Researcher: The target is a HicB-like antitoxin domain-containing protein from Candidatus Taylorbacteria: MGKYTYVAKIEEAEEGGYIAYFPSLPGCHTQGETLEEVLAMAKEVLELYLSVLKDDGETIPKEKKSLIRMGRKMNIPLSVSVA

The starting binder is a nanobody, numbered sequentially along its chain: DVQLQESGGGLVQAGGSLRLSCAASGSKLPIGIMGWWRQAPGKEREFVARIIEDEDIRLADSVKGRFTISIDSAENTLALQMNRLKPEDTAVYYCFALVGKKYWGQGTQVTVSS

Co-folded model of the target and the binder:
């Protein structure tokens, strides 16, 4: 059992909730109602996706180091009110 | 949840052809992977063919040149065209989809007689 690391991208869905997908793994995506949920579901679908690639005999792609480096950075909007 | 409905199986003589269909419904997201796995009596389920995002096709070596996989993405309908069938292709064929979770159809029997 090998360790695999991939960058997930999280976006807010138009109708609410979140969608997660993996730029390096086409078709690997999921959704959740909260950020916590979609992160959990993203981990789960990643494992399932890789199991399919192993079962069909595909070489499992390696994530690019540059993408992993960018994935360690976040831009988080914070809003406050000041009376 | 996703529902998968297979059709098109049956009995055919060696050298013949069959076309399997699988209609998918109930997915809120585009289905990322669709494909076919098969299981012969006494054997484990084995990979036959899959398509990723309606573009990236992979076939098992044993069926290359004989089987073709395609999808109508507007209807989420997967097809497997099976030509020059051999007795070794006899199996229950299962439609497969991955979208958040793994989904399997109930299977359709393909029997190839010599």

Modeller: All structures and binding effects here are predicted, not measured, and could be mistaken.

Researcher: Would the binder's E53G+G100S variant be a stronger or weaker candidate than the starting design, our reference?

Modeller: Weaker, the predictions say. Glu53 in CDR2 packs against target Pro26 and Gly27 and hydrogen-bonds to the latter's backbone, while Gly100 in CDR3 grazes target His29, Thr30, Val45 and Leu48. The variant cannot be placed reliably, so its contacts are unknown. Losing the glutamate or crowding the loop with serine could be responsible.

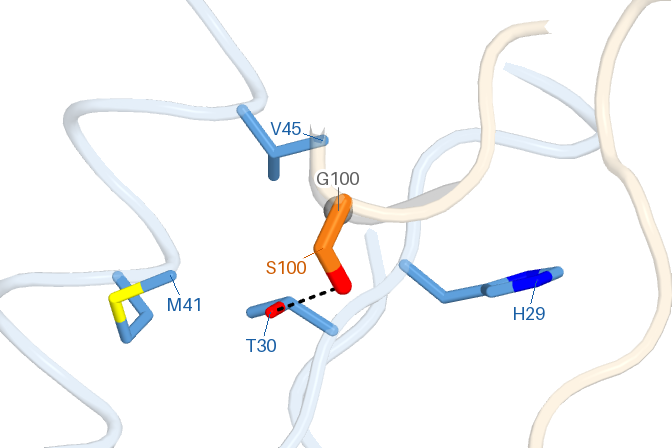
G100S near target His29, Thr30, Met41 and Val45, with the old side chain gray, the new one orange and target residues blue. Throughout, dashed lines are the polar contacts of just the one model drawn; the text follows the consensus of the predictions, so the two can differ.

Researcher: Should R58G+V99F bind worse than the reference?

Modeller: Yes, far worse, as modelled. The binder's Arg58 in CDR2 forms a salt bridge with target Glu58 and hydrogen-bonds to the backbone of target Asp56 and Gly57. Glycine can replace none of those side-chain interactions. Val99 in CDR3 only brushes target His29, and with no dependable pose, phenylalanine's share is unclear.

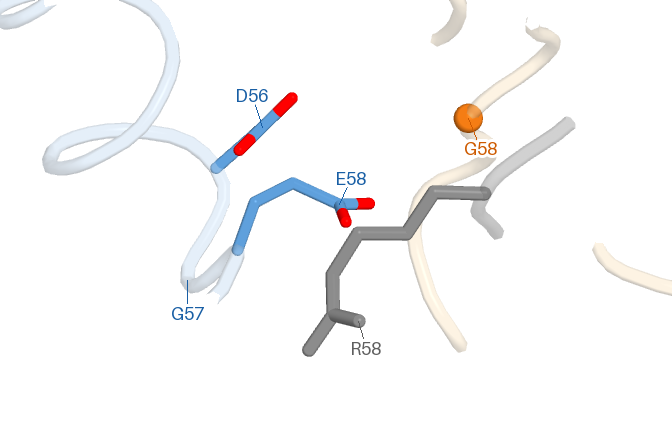
R58G beside target Asp56, Gly57 and Glu58.

Researcher: Does R58Y+G100L favour or disfavour binding?

Modeller: It is predicted to disfavour it heavily. Tyrosine can donate a hydrogen bond but brings no positive charge to target Glu58, and leucine adds bulk where glycine lies close to the target. Either might explain why no clear pose emerges.

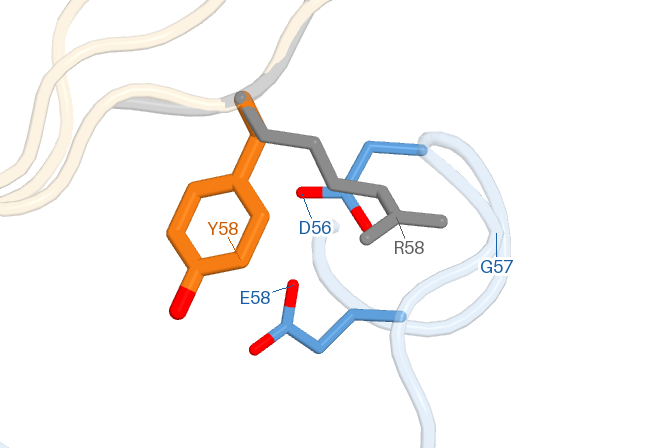
R58Y overlaid on the reference pose, with target Asp56, Gly57 and Glu58.

Researcher: With L29K+G32D, is binding tightened or loosened?

Modeller: Greatly loosened, by the look of the prediction. In CDR1, Leu29 rests on the target strand from His29 to Gln31, and Gly32 skims target Gly27 and His29. Both mutations introduce charges that may be costly to bury, though the variant's placement is too uncertain to tell.

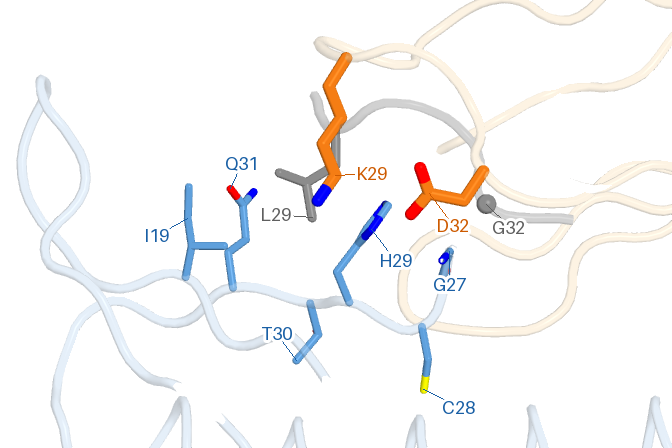
L29K+G32D overlaid on the reference pose, with target Ile19 and Gly27 through Gln31.

Researcher: Would G32V alone make a stronger or weaker candidate?

Modeller: Much weaker, it seems from the modelling, which finds no convincing pose. Even an uncharged side chain is costly here. Glycine hardly meets the target, so I infer that it matters by leaving room or allowing a particular backbone shape.

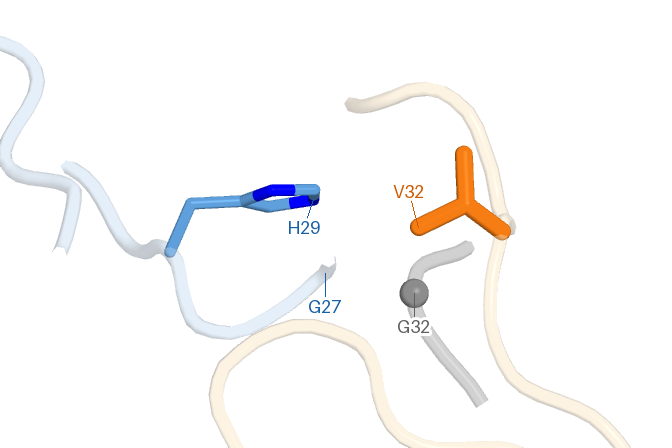
G32V overlaid on the reference pose, with target Gly27 and His29.

Researcher: Is R50V expected to bind worse than the reference?

Modeller: Yes, by a wide predicted margin. Arg50 in CDR2 makes salt bridges to both Asp56 and Glu58 of the target. Valine is short and neutral, and would presumably leave those acids without an important partner. The variant has no settled pose.

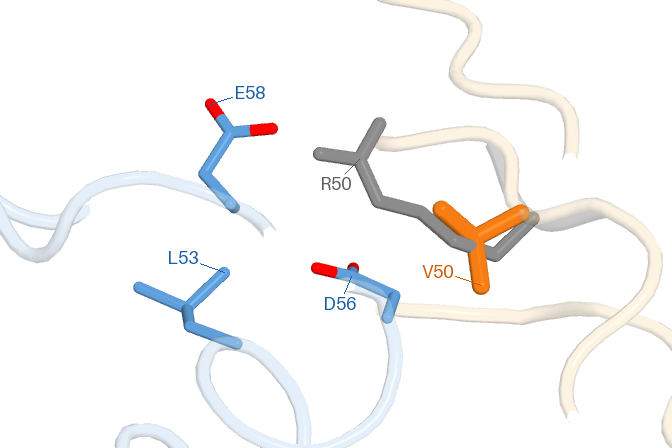
R50V overlaid on the reference pose, with target Leu53, Asp56 and Glu58.

Researcher: What does G32L+F96K do for binding?

Modeller: It strongly disfavours it in the prediction, leaving the arrangement unresolved. Phe96 in CDR3 packs on Val52 of a target helix, and a charged lysine is a poor match for that hydrophobic surface. Leucine also fills the position where valine was costly, so both may contribute.

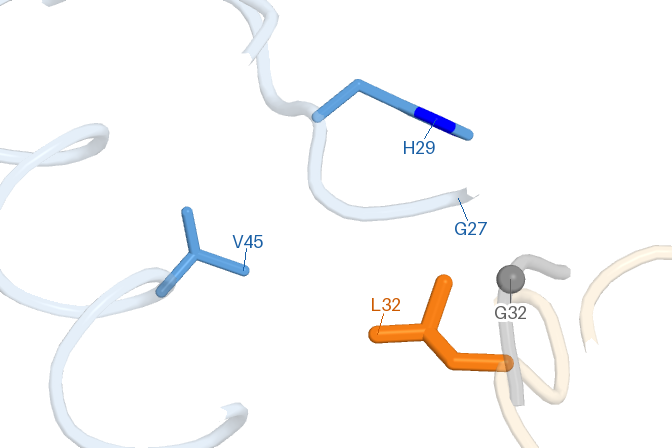
G32L near target Gly27, His29 and Val45.

Researcher: Does R58I+K101W tighten or loosen binding?

Modeller: It is computed to loosen it sharply. Isoleucine gives up arginine's salt bridge and hydrogen bonds to the target's acidic loop. Lys101 in CDR3 has only glancing contact with target Leu48, and without a trustworthy pose I cannot say what tryptophan does there.

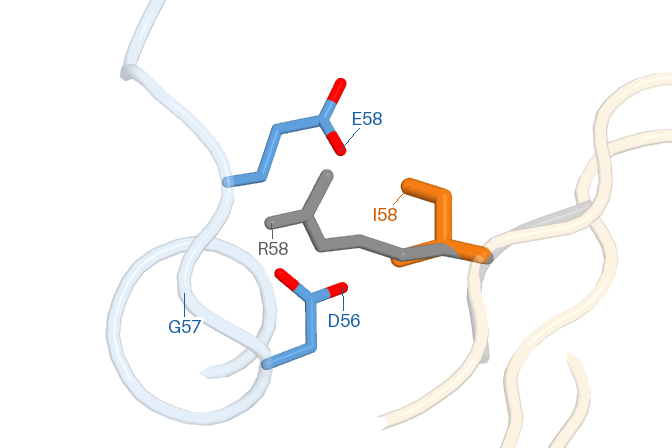
R58I overlaid on the reference pose, with target Asp56, Gly57 and Glu58.

Researcher: Would I33V be a stronger or weaker candidate?

Modeller: Weaker, according to the model. Ile33 in CDR1 sits against target Tyr49 and Val52. Valine is just one carbon smaller, yet the pose becomes uncertain, which suggests that isoleucine's full reach helps fill this hydrophobic contact.

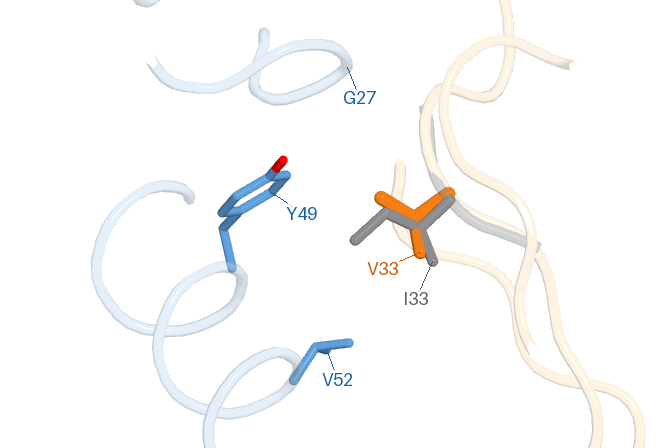
I33V near target Gly27, Tyr49 and Val52.

Researcher: Should F96W bind worse than the reference?

Modeller: Yes, it is predicted to bind worse. Tryptophan keeps an aromatic surface, but its larger double ring may not fit where phenylalanine meets target Val52. There is no firm pose to confirm that.

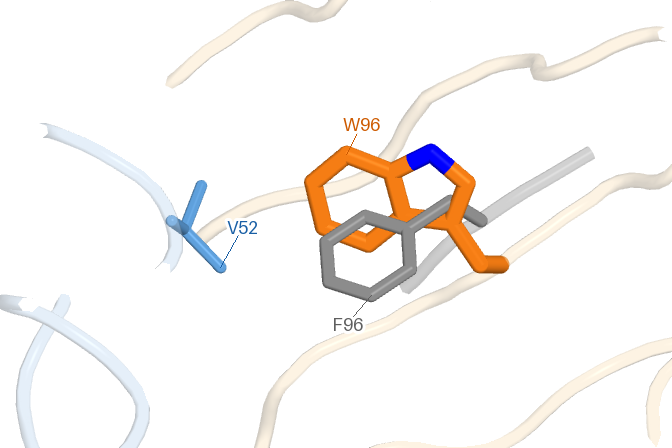
F96W beside target Val52.

Researcher: Does V99F on its own favour or disfavour binding?

Modeller: The modelling has it disfavouring binding, with no secure placement. Valine's faint contact with target His29 explains little, though a bulky ring might disturb CDR3. The drop is smaller than with R58G+V99F, suggesting that removing Arg58 adds a cost of its own.

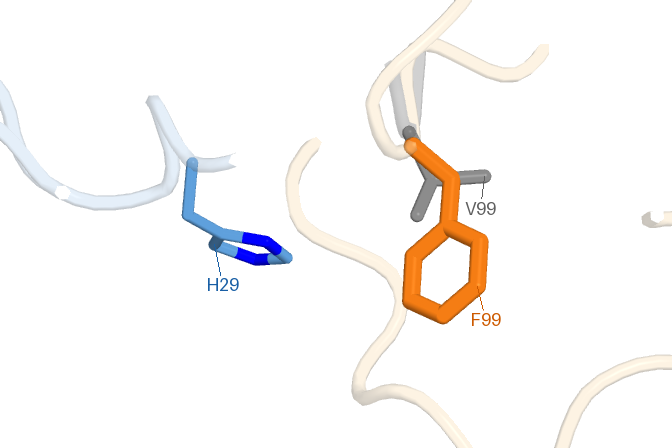
V99F beside target His29.

Researcher: With G32A+F96Y, is binding tightened or loosened?

Modeller: Predicted binding is loosened a great deal, and the pose is indeterminate. Alanine adds just a methyl near target Gly27 and His29, while tyrosine adds a polar hydroxyl to the ring facing target Val52. This round alone cannot separate them.

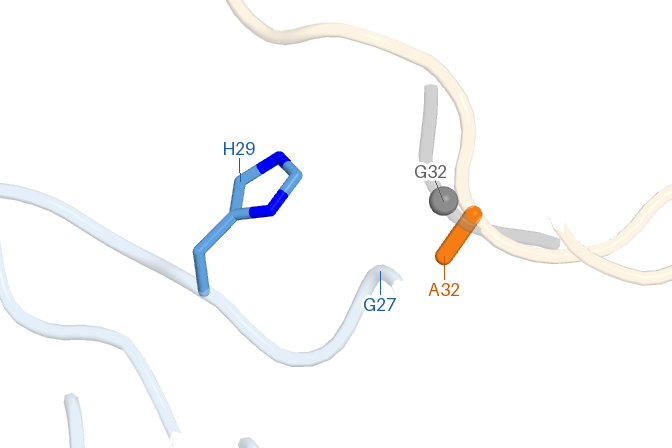
G32A near target Gly27 and His29.

Researcher: Is L29I+F96Y a stronger or weaker candidate?

Modeller: Weaker in the prediction, again without a reliable pose. Isoleucine branches closer to the backbone than leucine and may sit less well on the target strand, or tyrosine may be responsible. The milder loss than with G32A+F96Y hints that even alanine is unwelcome at binder position 32.

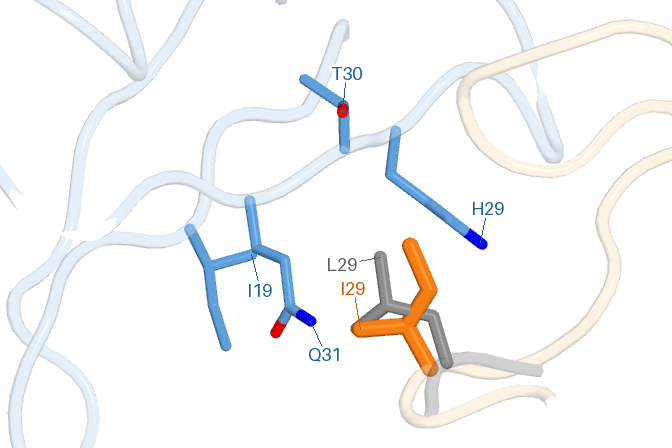
L29I near target Ile19, His29, Thr30 and Gln31.

Researcher: Would F96I bind worse than the reference?

Modeller: Yes, much worse, as computed, with its position on the target undetermined. Isoleucine is hydrophobic too, so that property alone seems insufficient against target Val52. Taken with tryptophan, this points to phenylalanine's size and flat shape.

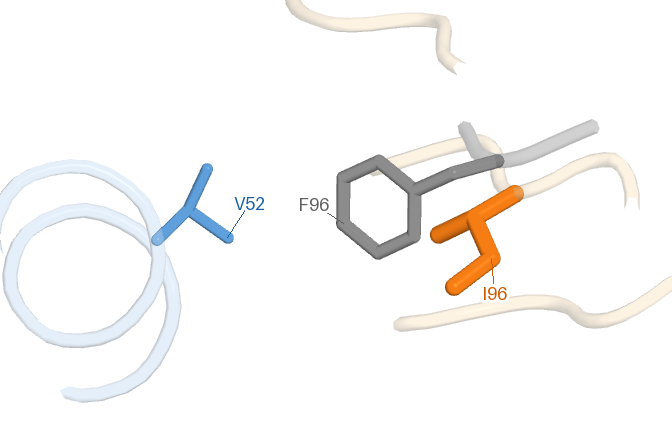
F96I beside target Val52.

Researcher: How does L29P+G100E affect binding?

Modeller: It is predicted to disfavour it. Proline constrains CDR1 and removes leucine's reach toward the target strand, while glutamate puts a charge near target Val45 and Leu48. No pose is clear enough to assign the cause.

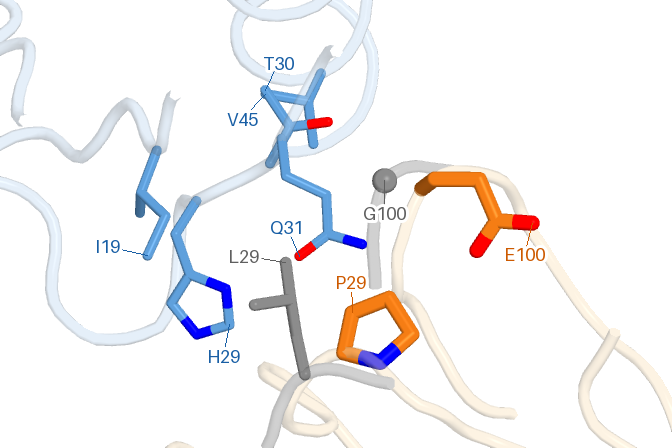
L29P+G100E near target Ile19, His29, Thr30, Gln31 and Val45.

Researcher: With R58K+K102Q, is binding tightened or loosened?

Modeller: Tightened, going by the prediction, so this becomes the reference. Lys58 keeps the salt bridge to target Glu58 and the packing and backbone hydrogen bond with target Asp56, losing the bond to Gly57. Unlike the earlier replacements, it preserves the positive charge. In CDR3, Gln102 still packs on target Leu48 but lacks lysine's hydrogen bond to target Ser51.

Elsewhere, framework Phe47 gains contact with target Asp55, and the binder's Ile52 leaves target Pro26. The binder's own Asp56 is also no longer close to target Glu58, which may relieve repulsion. Neither mutation can be credited alone.

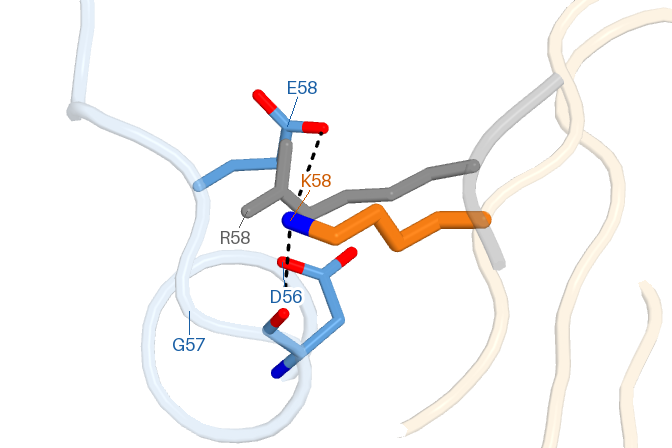
R58K beside target Asp56, Gly57 and Glu58.

Researcher: Would adding V99A give a stronger or weaker candidate?

Modeller: Stronger, the model indicates, and it is carried forward as the reference. Val99 has no consistent target contact at this stage, and alanine only grazes target His29. The binder's Glu53 even loses its hydrogen bond to target Gly27, so the contacts don't explain the gain. Since phenylalanine does worse here, a small side chain may help CDR3 settle.

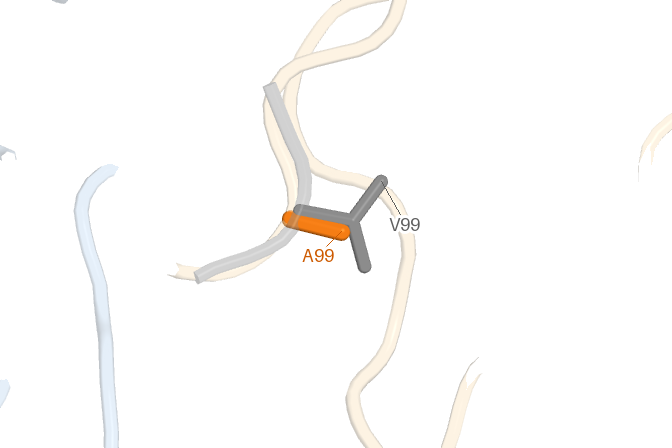
V99A, with no target residue near enough to be drawn.

Researcher: Should E53G+L98S bind worse than this reference?

Modeller: Yes, the prediction is far worse, with no credible pose. Leu98 in CDR3 packs against target Val45, Leu48 and Tyr49, a hydrophobic patch that small, polar serine would cover poorly. Glycine also forfeits Glu53's packing on target Pro26 and Gly27, so the loss may be shared.

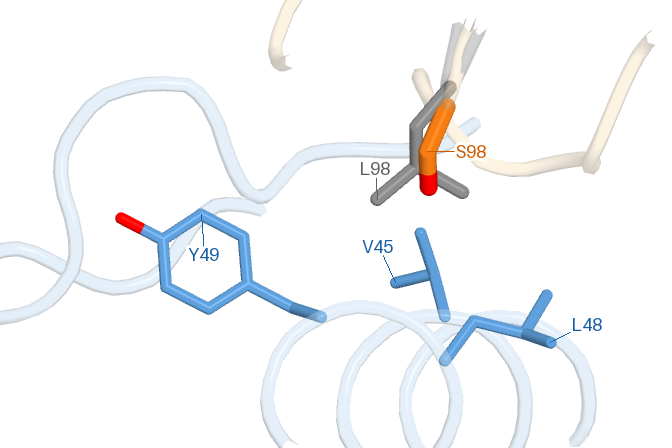
L98S overlaid on the reference pose, with target Val45, Leu48 and Tyr49.

Researcher: Which design is best overall?

Modeller: The one carrying R58K+V99A+K102Q, predicted to bind far better than the start, although its interface is only moderately certain: DVQLQESGGGLVQAGGSLRLSCAASGSKLPIGIMGWWRQAPGKEREFVARIIEDEDIKLADSVKGRFTISIDSAENTLALQMNRLKPEDTAVYYCFALAGKQYWGQGTQVTVSS

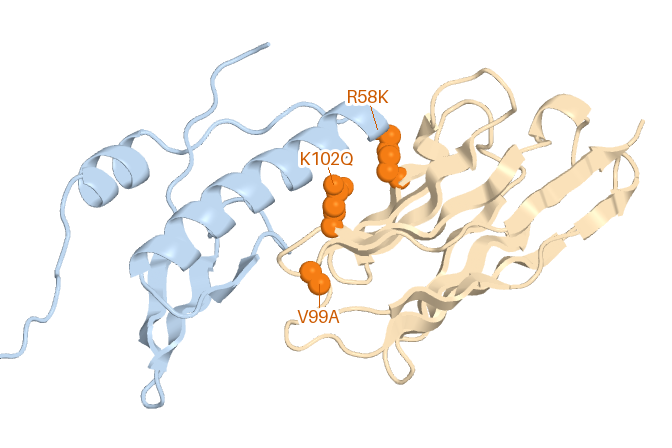
The whole final complex, with the target pale blue, the binder pale orange and side chains that differ from the start as orange spheres.

Researcher: What does this target want from a binder?

Modeller: The predictions favour well-fitted hydrophobic side chains against its helical surface at Val45, Leu48, Tyr49 and Val52, supplied by the binder's Ile33, Phe96 and Leu98. Framework Trp37 adds packing on target Val52 and a hydrogen bond to Asp55, with Phe47 alongside. The target's Asp56 and Glu58 call for positive charge, from Arg50 and a lysine or arginine at binder position 58.

At the target's strand, the final binder packs with Leu29 and makes backbone hydrogen bonds through Pro30 and Gly100, while its Glu53 covers target Pro26 and Gly27. The predictions also favour glycine at binder position 32 and a small residue at 99. They argue against adding bulk at those two positions, neutralising 50 or 58, shortening Ile33, or replacing Phe96, even with another hydrophobic residue.